A binder for the plasmid stabilization system protein of Cystobacterineae faces a mixed surface. Prolines, leucines and aromatic rings lie among charged side chains, many of them on loops. Covering nonpolar groups releases water favorably, whereas burying a charge carries a cost that a partner must repay.

Target sequence: MGIRLHRAAEPELLEVIDWYDDQRTGLGDRFSDTVYLAMDSIHAHPDRWPLWPLLHHTPPIRRFLLPEYPFALPYLVRDEDVVVLAVAHLRRKPDYWLPRARSRP

Starting 72-residue minibinder: NKLKEEILEAFIEYIEELIEDALENGKITKDQYDAVMWGLDMVEPEADDPDDLENLFFYMMDLYEFIQNRIQ

Co-folded model of the target and the binder:
Amino acid sequence: MGIRLHRAAEPELLEVIDWYDDQRTGLGDRFSDTVYLAMDSIHAHPDRWPLWPLLHHTPPIRRFLLPEYPFALPYLVRDEDVVVLAVAHLRRKPDYWLPRARSRP
Amino acid sequence: NKLKEEILEAFIEYIEELIEDALENGKITKDQYDAVMWGLDMVEPEADDPDDLENLFFYMMDLYEFIQNRIQ
């Protein structure tokens, strides 16, 4: 079982990294490290993390909340791989990344 | 929906005040405070959008728990 960022999530990660680096040099790297550590946690226990609230989807969409940043990693298991659908800012609705749950990369 | 939005906004404001108090009282570092507050500034709030407020509510619950674990 592997883990990956959805193709559309990769530029989102880079955008947030650039945002944090613009605030303070080096903070983007800390954000990136946090995301990849979170992905390691998801990969180790893909069924441990809560479902995305108020969302009914098959397969189930779960989320890992980043501990010090206002972002979540919504993810699902598809074809025995974990797919992280977005680097989702918590002020944005899930509408923009939900279609990624239906697409094949 | 209007009353739900007002309750969520009040709760969000309360959580933000806890974050500011935690910084003032030395319970979180400036780096931790900046990471949260700069991250929130990345996307402009849409306080009238109920779905946006619901996402903030769940984030704020997790922040509340994070802050409480630091002020013990």

All structures and effects here come from comparing computed models, not from measurement. Each variant makes one swap in the baseline, the best design up to that point.

## Proline 45 to glutamate

The p.Pro45Glu variant is predicted to engage the target far less strongly than the baseline does. Pro45, in the binder loop between helices 2 and 3, rests against target Arg91. Glutamate might seem a natural partner for arginine, but the variant cannot be placed reliably on the target. Proline's rigid ring may be needed to shape the loop, and it stays.

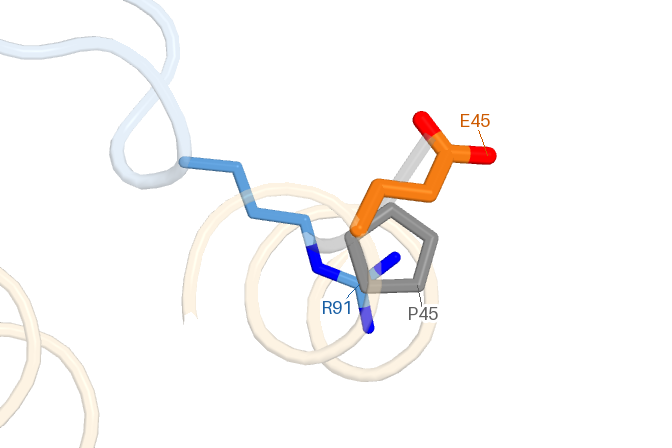
The p.Pro45Glu variant laid onto the earlier pose, with the old side chain gray, the new one orange and target Arg91 blue. Here and below, any dashes link polar atoms that lie close in one sampled model; the text counts only contacts that most of the models share.

## Proline 50 to phenylalanine

Compared with the baseline, p.Pro50Phe produces tighter predicted binding. This loop proline has no consistent target partner, whereas phenylalanine reaches target Pro94, and binder Asp51 gains a salt bridge with target Lys93. Aromatic faces pair well with proline rings, a likely source of the gain. The swap is carried forward.

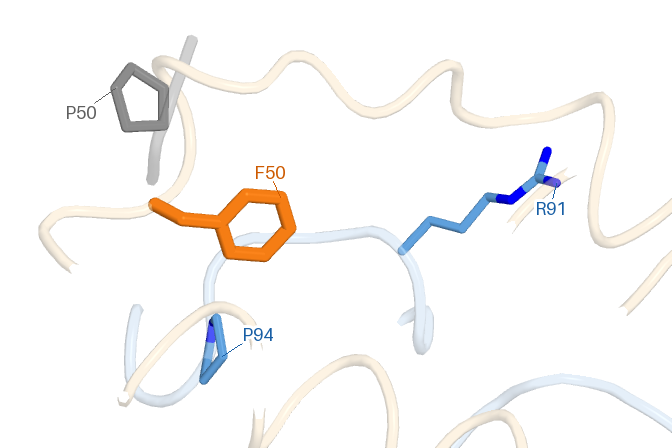
The p.Pro50Phe swap near target Arg91 and Pro94, with the old binder laid onto the new pose.

## Tyrosine 59 to phenylalanine

It seems that p.Tyr59Phe is inconsequential for predicted binding. On binder helix 3, either ring lies against target Leu90 and Arg91, and phenylalanine also meets Pro94. The hydroxyl apparently contributes little, and the baseline keeps tyrosine.

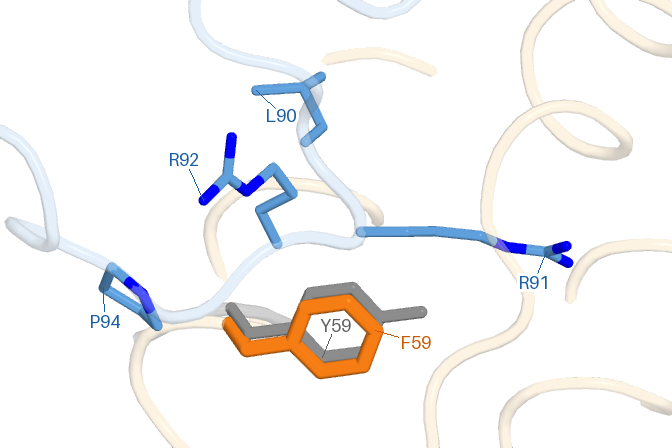
The p.Tyr59Phe swap with target Leu90, Arg91, Arg92 and Pro94.

## Valine 36 to isoleucine

Against the baseline, p.Val36Ile roughly ties on predicted affinity. Valine, on binder helix 2, only grazes target Glu68 and Pro70, and isoleucine does the same despite its extra carbon. Valine remains.

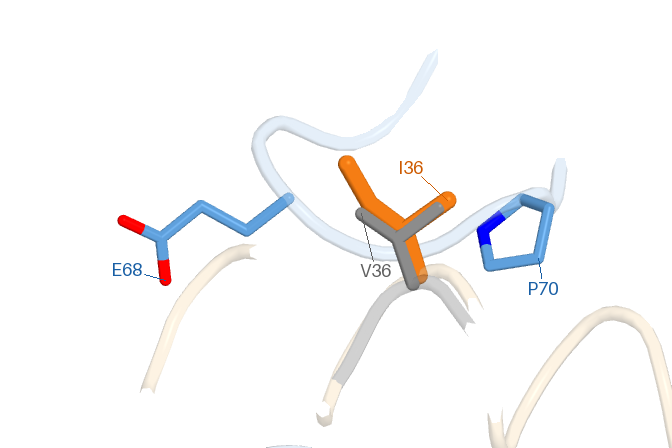
The p.Val36Ile swap beside target Glu68 and Pro70.

## Asparagine 55 to serine

Variant p.Asn55Ser shows essentially no change in computed affinity. Asparagine on binder helix 3 brushes target Pro94, a marginal contact that serine loses. Elsewhere, binder Arg70 gains a hydrogen bond to the backbone of target Leu65, without net benefit. The swap is set aside.

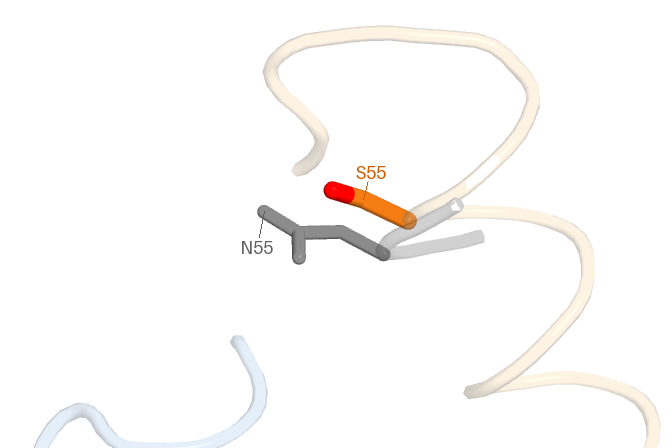
The p.Asn55Ser swap, with no target residue near enough to draw.

## Aspartate 62 to valine

The p.Asp62Val variant is predicted to engage the target far more strongly than the baseline does. Aspartate on binder helix 3 forms a salt bridge with target Arg63. Valine trades this for contact with target Pro53, while binder Asn55 settles against target Pro94.

A salt bridge is not automatically an asset. This one probably fails to repay the cost of stripping water from a carboxylate beside a nonpolar patch, which valine can cover without that penalty. Val62 joins the baseline.

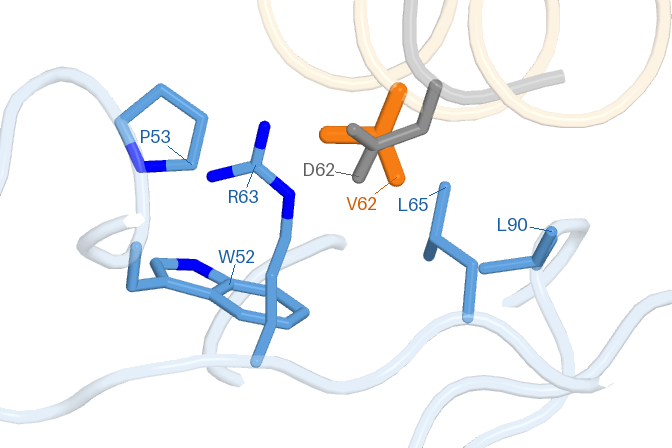
The p.Asp62Val swap among target Trp52, Pro53, Arg63, Leu65 and Leu90.

## Arginine 70 to leucine

Relative to the baseline, p.Arg70Leu gives tighter modelled binding. Near the end of binder helix 3, arginine lies against target Glu68 without forming a salt bridge. Leucine keeps that partner, so the contacts alone do not explain the gain. Perhaps it covers the carbon portion of the glutamate at a lower desolvation cost. Leu70 is retained.

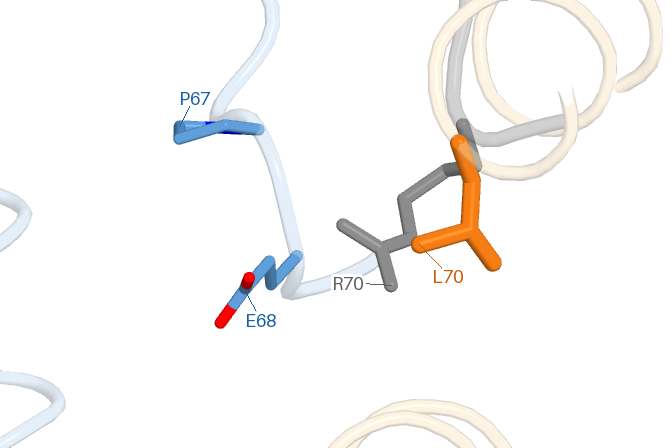
The p.Arg70Leu swap beside target Pro67 and Glu68.

## Phenylalanine 50 to glutamate

Placed in the baseline, p.Phe50Glu appears strongly unfavorable to predicted binding. The binder's loop phenylalanine covers target Lys93 and Pro94, but glutamate finds no lasting partner. Binder Asn55 also loses target Pro94, and binder Tyr59 gives up target Leu90 while gaining Lys93.

A new salt bridge from binder Asp48 to target Lys93 does not compensate. Since both proline and glutamate fare worse here, a large nonpolar surface seems to be what counts. Phe50 stays.

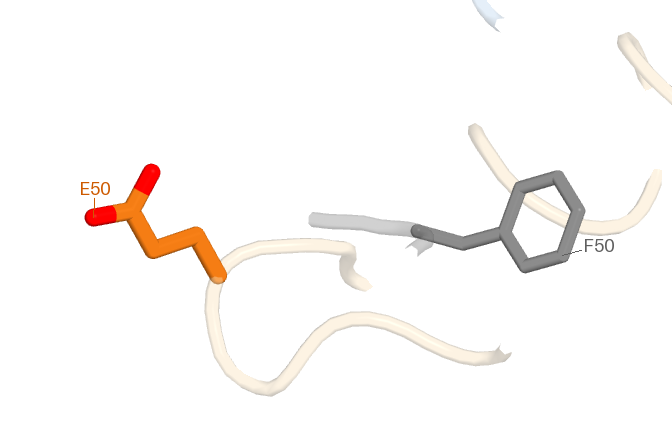
The p.Phe50Glu swap, with the old binder laid onto the new pose and no target residue close enough to show.

## Phenylalanine 58 to valine

Against the baseline, p.Phe58Val wins on predicted affinity. From binder helix 3, both side chains touch target Pro53, Leu54 and Pro94, so no new partner accounts for the result. The smaller valine may fit between these loop residues with less crowding. It is carried forward.

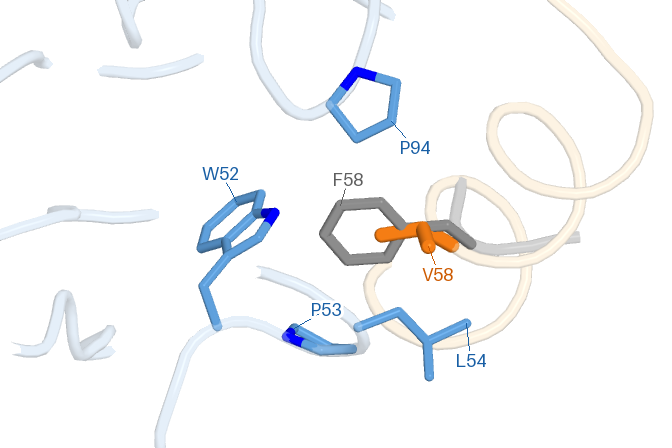
The p.Phe58Val swap among target Trp52, Pro53, Leu54 and Pro94.

## Leucine 40 to alanine

For p.Leu40Ala, computed affinity is about unchanged. Shortening this side chain on binder helix 2 removes contact with target Pro70, while contact and a backbone hydrogen bond with target Arg91 persist. Leucine's bulk appears dispensable, though the baseline keeps it.

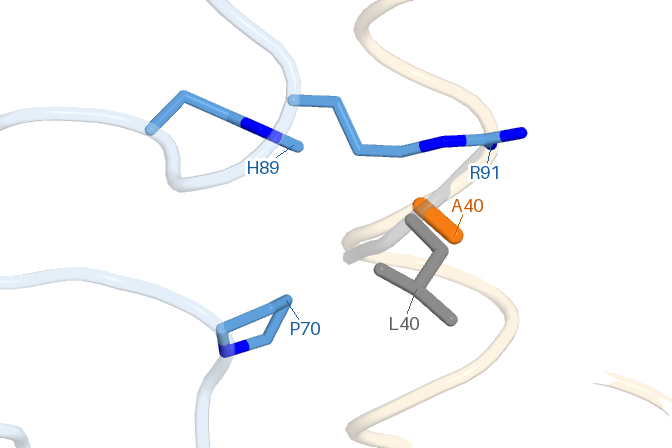
The p.Leu40Ala swap with target Pro70, His89 and Arg91.

## Asparagine 55 to tryptophan

The p.Asn55Trp variant is expected to hold the target less strongly than the baseline does. Asparagine on binder helix 3 now sits against target Lys93 and Pro94, whereas tryptophan meets Pro94 and Asp95. Target Lys93 loses both its contact with binder Phe50 and its salt bridge with binder Asp51. The bulky indole plausibly disturbs these neighbors, and asparagine remains.

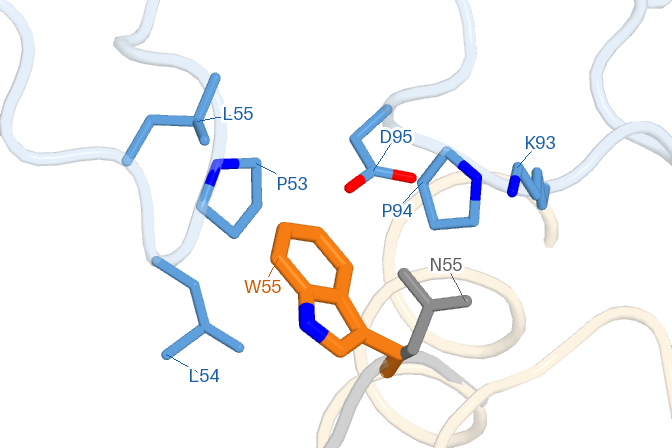
The p.Asn55Trp swap with target Pro53, Leu54, Lys93, Pro94 and Asp95.

## Leucine 63 to methionine

Compared with the baseline, p.Leu63Met produces roughly equivalent predicted binding. Both side chains reach target Leu90 from binder helix 3, and their similar size and nonpolar character probably make them interchangeable. Leucine is kept.

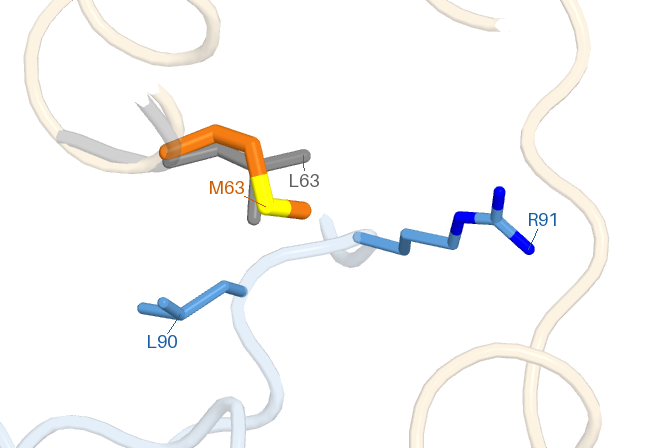
The p.Leu63Met swap near target Leu90 and Arg91.

## Alanine 35 to isoleucine

In the model, p.Ala35Ile seems to matter little for binding. Alanine on binder helix 2 touches target Tyr69 and makes a backbone hydrogen bond to target Tyr20. Isoleucine preserves both and spreads onto target Tyr20, Leu27 and Glu68, while binder Asp31 gains a salt bridge with target Arg30. More contact need not mean a better design, and alanine stays.

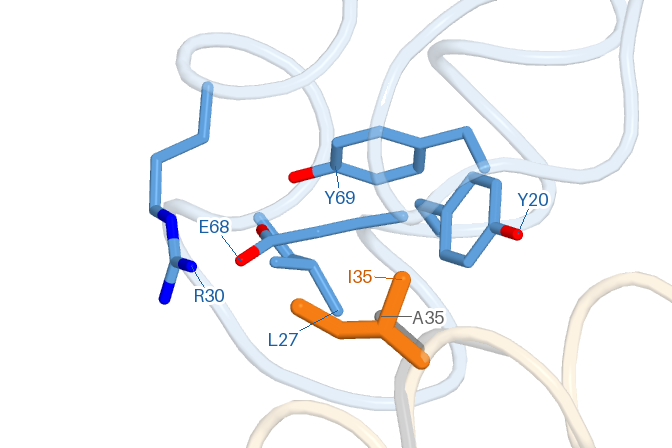
The p.Ala35Ile swap among target Tyr20, Leu27, Arg30, Glu68 and Tyr69.

## Leucine 40 to histidine

The p.Leu40His variant draws about level with the baseline on predicted affinity. Histidine reproduces leucine's contacts with target Pro70 and Arg91, including the backbone hydrogen bond. As with alanine, side-chain identity seems secondary here, and the baseline is unchanged.

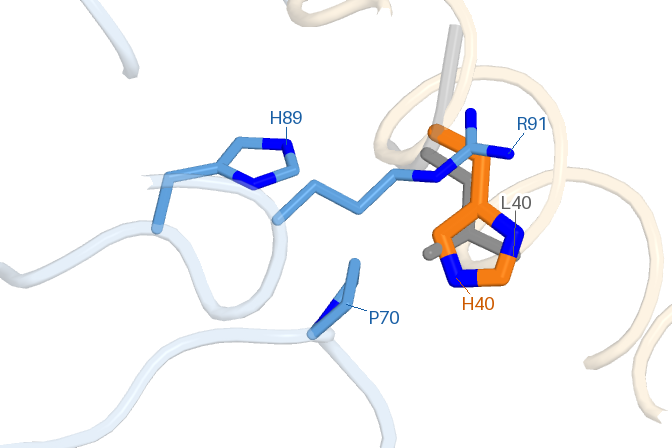
The p.Leu40His swap with target Pro70, His89 and Arg91.

## Alanine 35 to methionine

Variant p.Ala35Met brings no appreciable change in computed affinity. Methionine keeps alanine's interactions and also leans on target Tyr20 and Leu27. Binder Asp31 switches its salt bridge from target Arg24 to Arg30, and binder Asp34 and Trp38 lose Arg24 too. Gains and losses may cancel, or these contacts may carry little weight. Alanine remains.

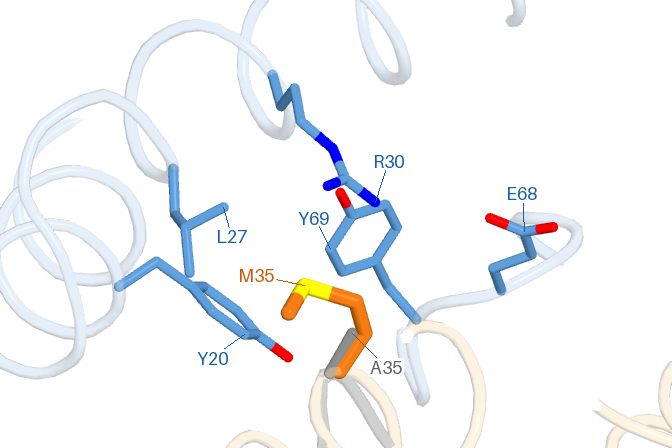
The p.Ala35Met swap among target Tyr20, Leu27, Arg30, Glu68 and Tyr69.

## Tryptophan 38 to alanine

The p.Trp38Ala variant is predicted to engage the target about as strongly as the baseline does. Tryptophan on binder helix 2 spans target Gln23, Arg24 and Leu27. Alanine keeps only Gln23 and the backbone hydrogen bond to target Trp19.

Binder Ala35 and Gly39 lose their hydrogen bonds to target Tyr20, and Ala35 leaves target Tyr69, while binder Asp31 pairs with target Arg30. The contacts do not explain why these losses cost so little. The swap is not adopted.

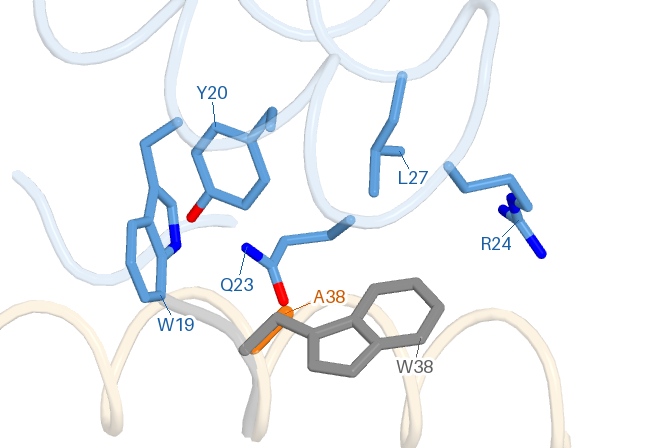
The p.Trp38Ala swap with target Trp19, Tyr20, Gln23, Arg24 and Leu27.

## The resulting design

The best design combines p.Pro50Phe, p.Phe58Val, p.Asp62Val and p.Arg70Leu. It ranks far above the start in predicted binding, with a confidently modelled interface.

Final sequence: NKLKEEILEAFIEYIEELIEDALENGKITKDQYDAVMWGLDMVEPEADDFDDLENLFVYMMVLYEFIQNLIQ

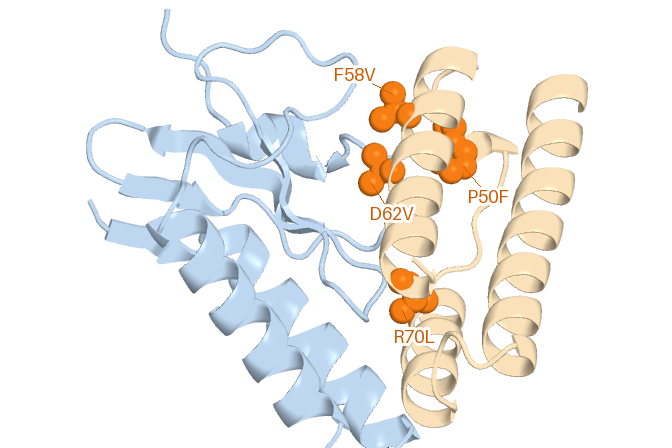
The final complex, with the target pale blue, the binder pale orange and side chains that differ from the start as orange spheres.

The predictions favor nonpolar side chains sized to fit the target's loops. On the binder, that means an aromatic ring at 50 against target Lys93 and Pro94, compact valines at 58 and 62 against target Pro53, and leucine at 70 alongside target Glu68. They also favor keeping binder Pro45 beside target Arg91.

Binder positions 59 and 63 cover target Leu90 and accept similar replacements. Helix 2 supplies backbone hydrogen bonds and tolerates the swaps tried at 35, 36, 38 and 40. The choices to avoid, by these predictions, are acidic side chains at binder positions 45, 50 and 62, even with a positive target residue nearby, and bulky rings at 55 and 58.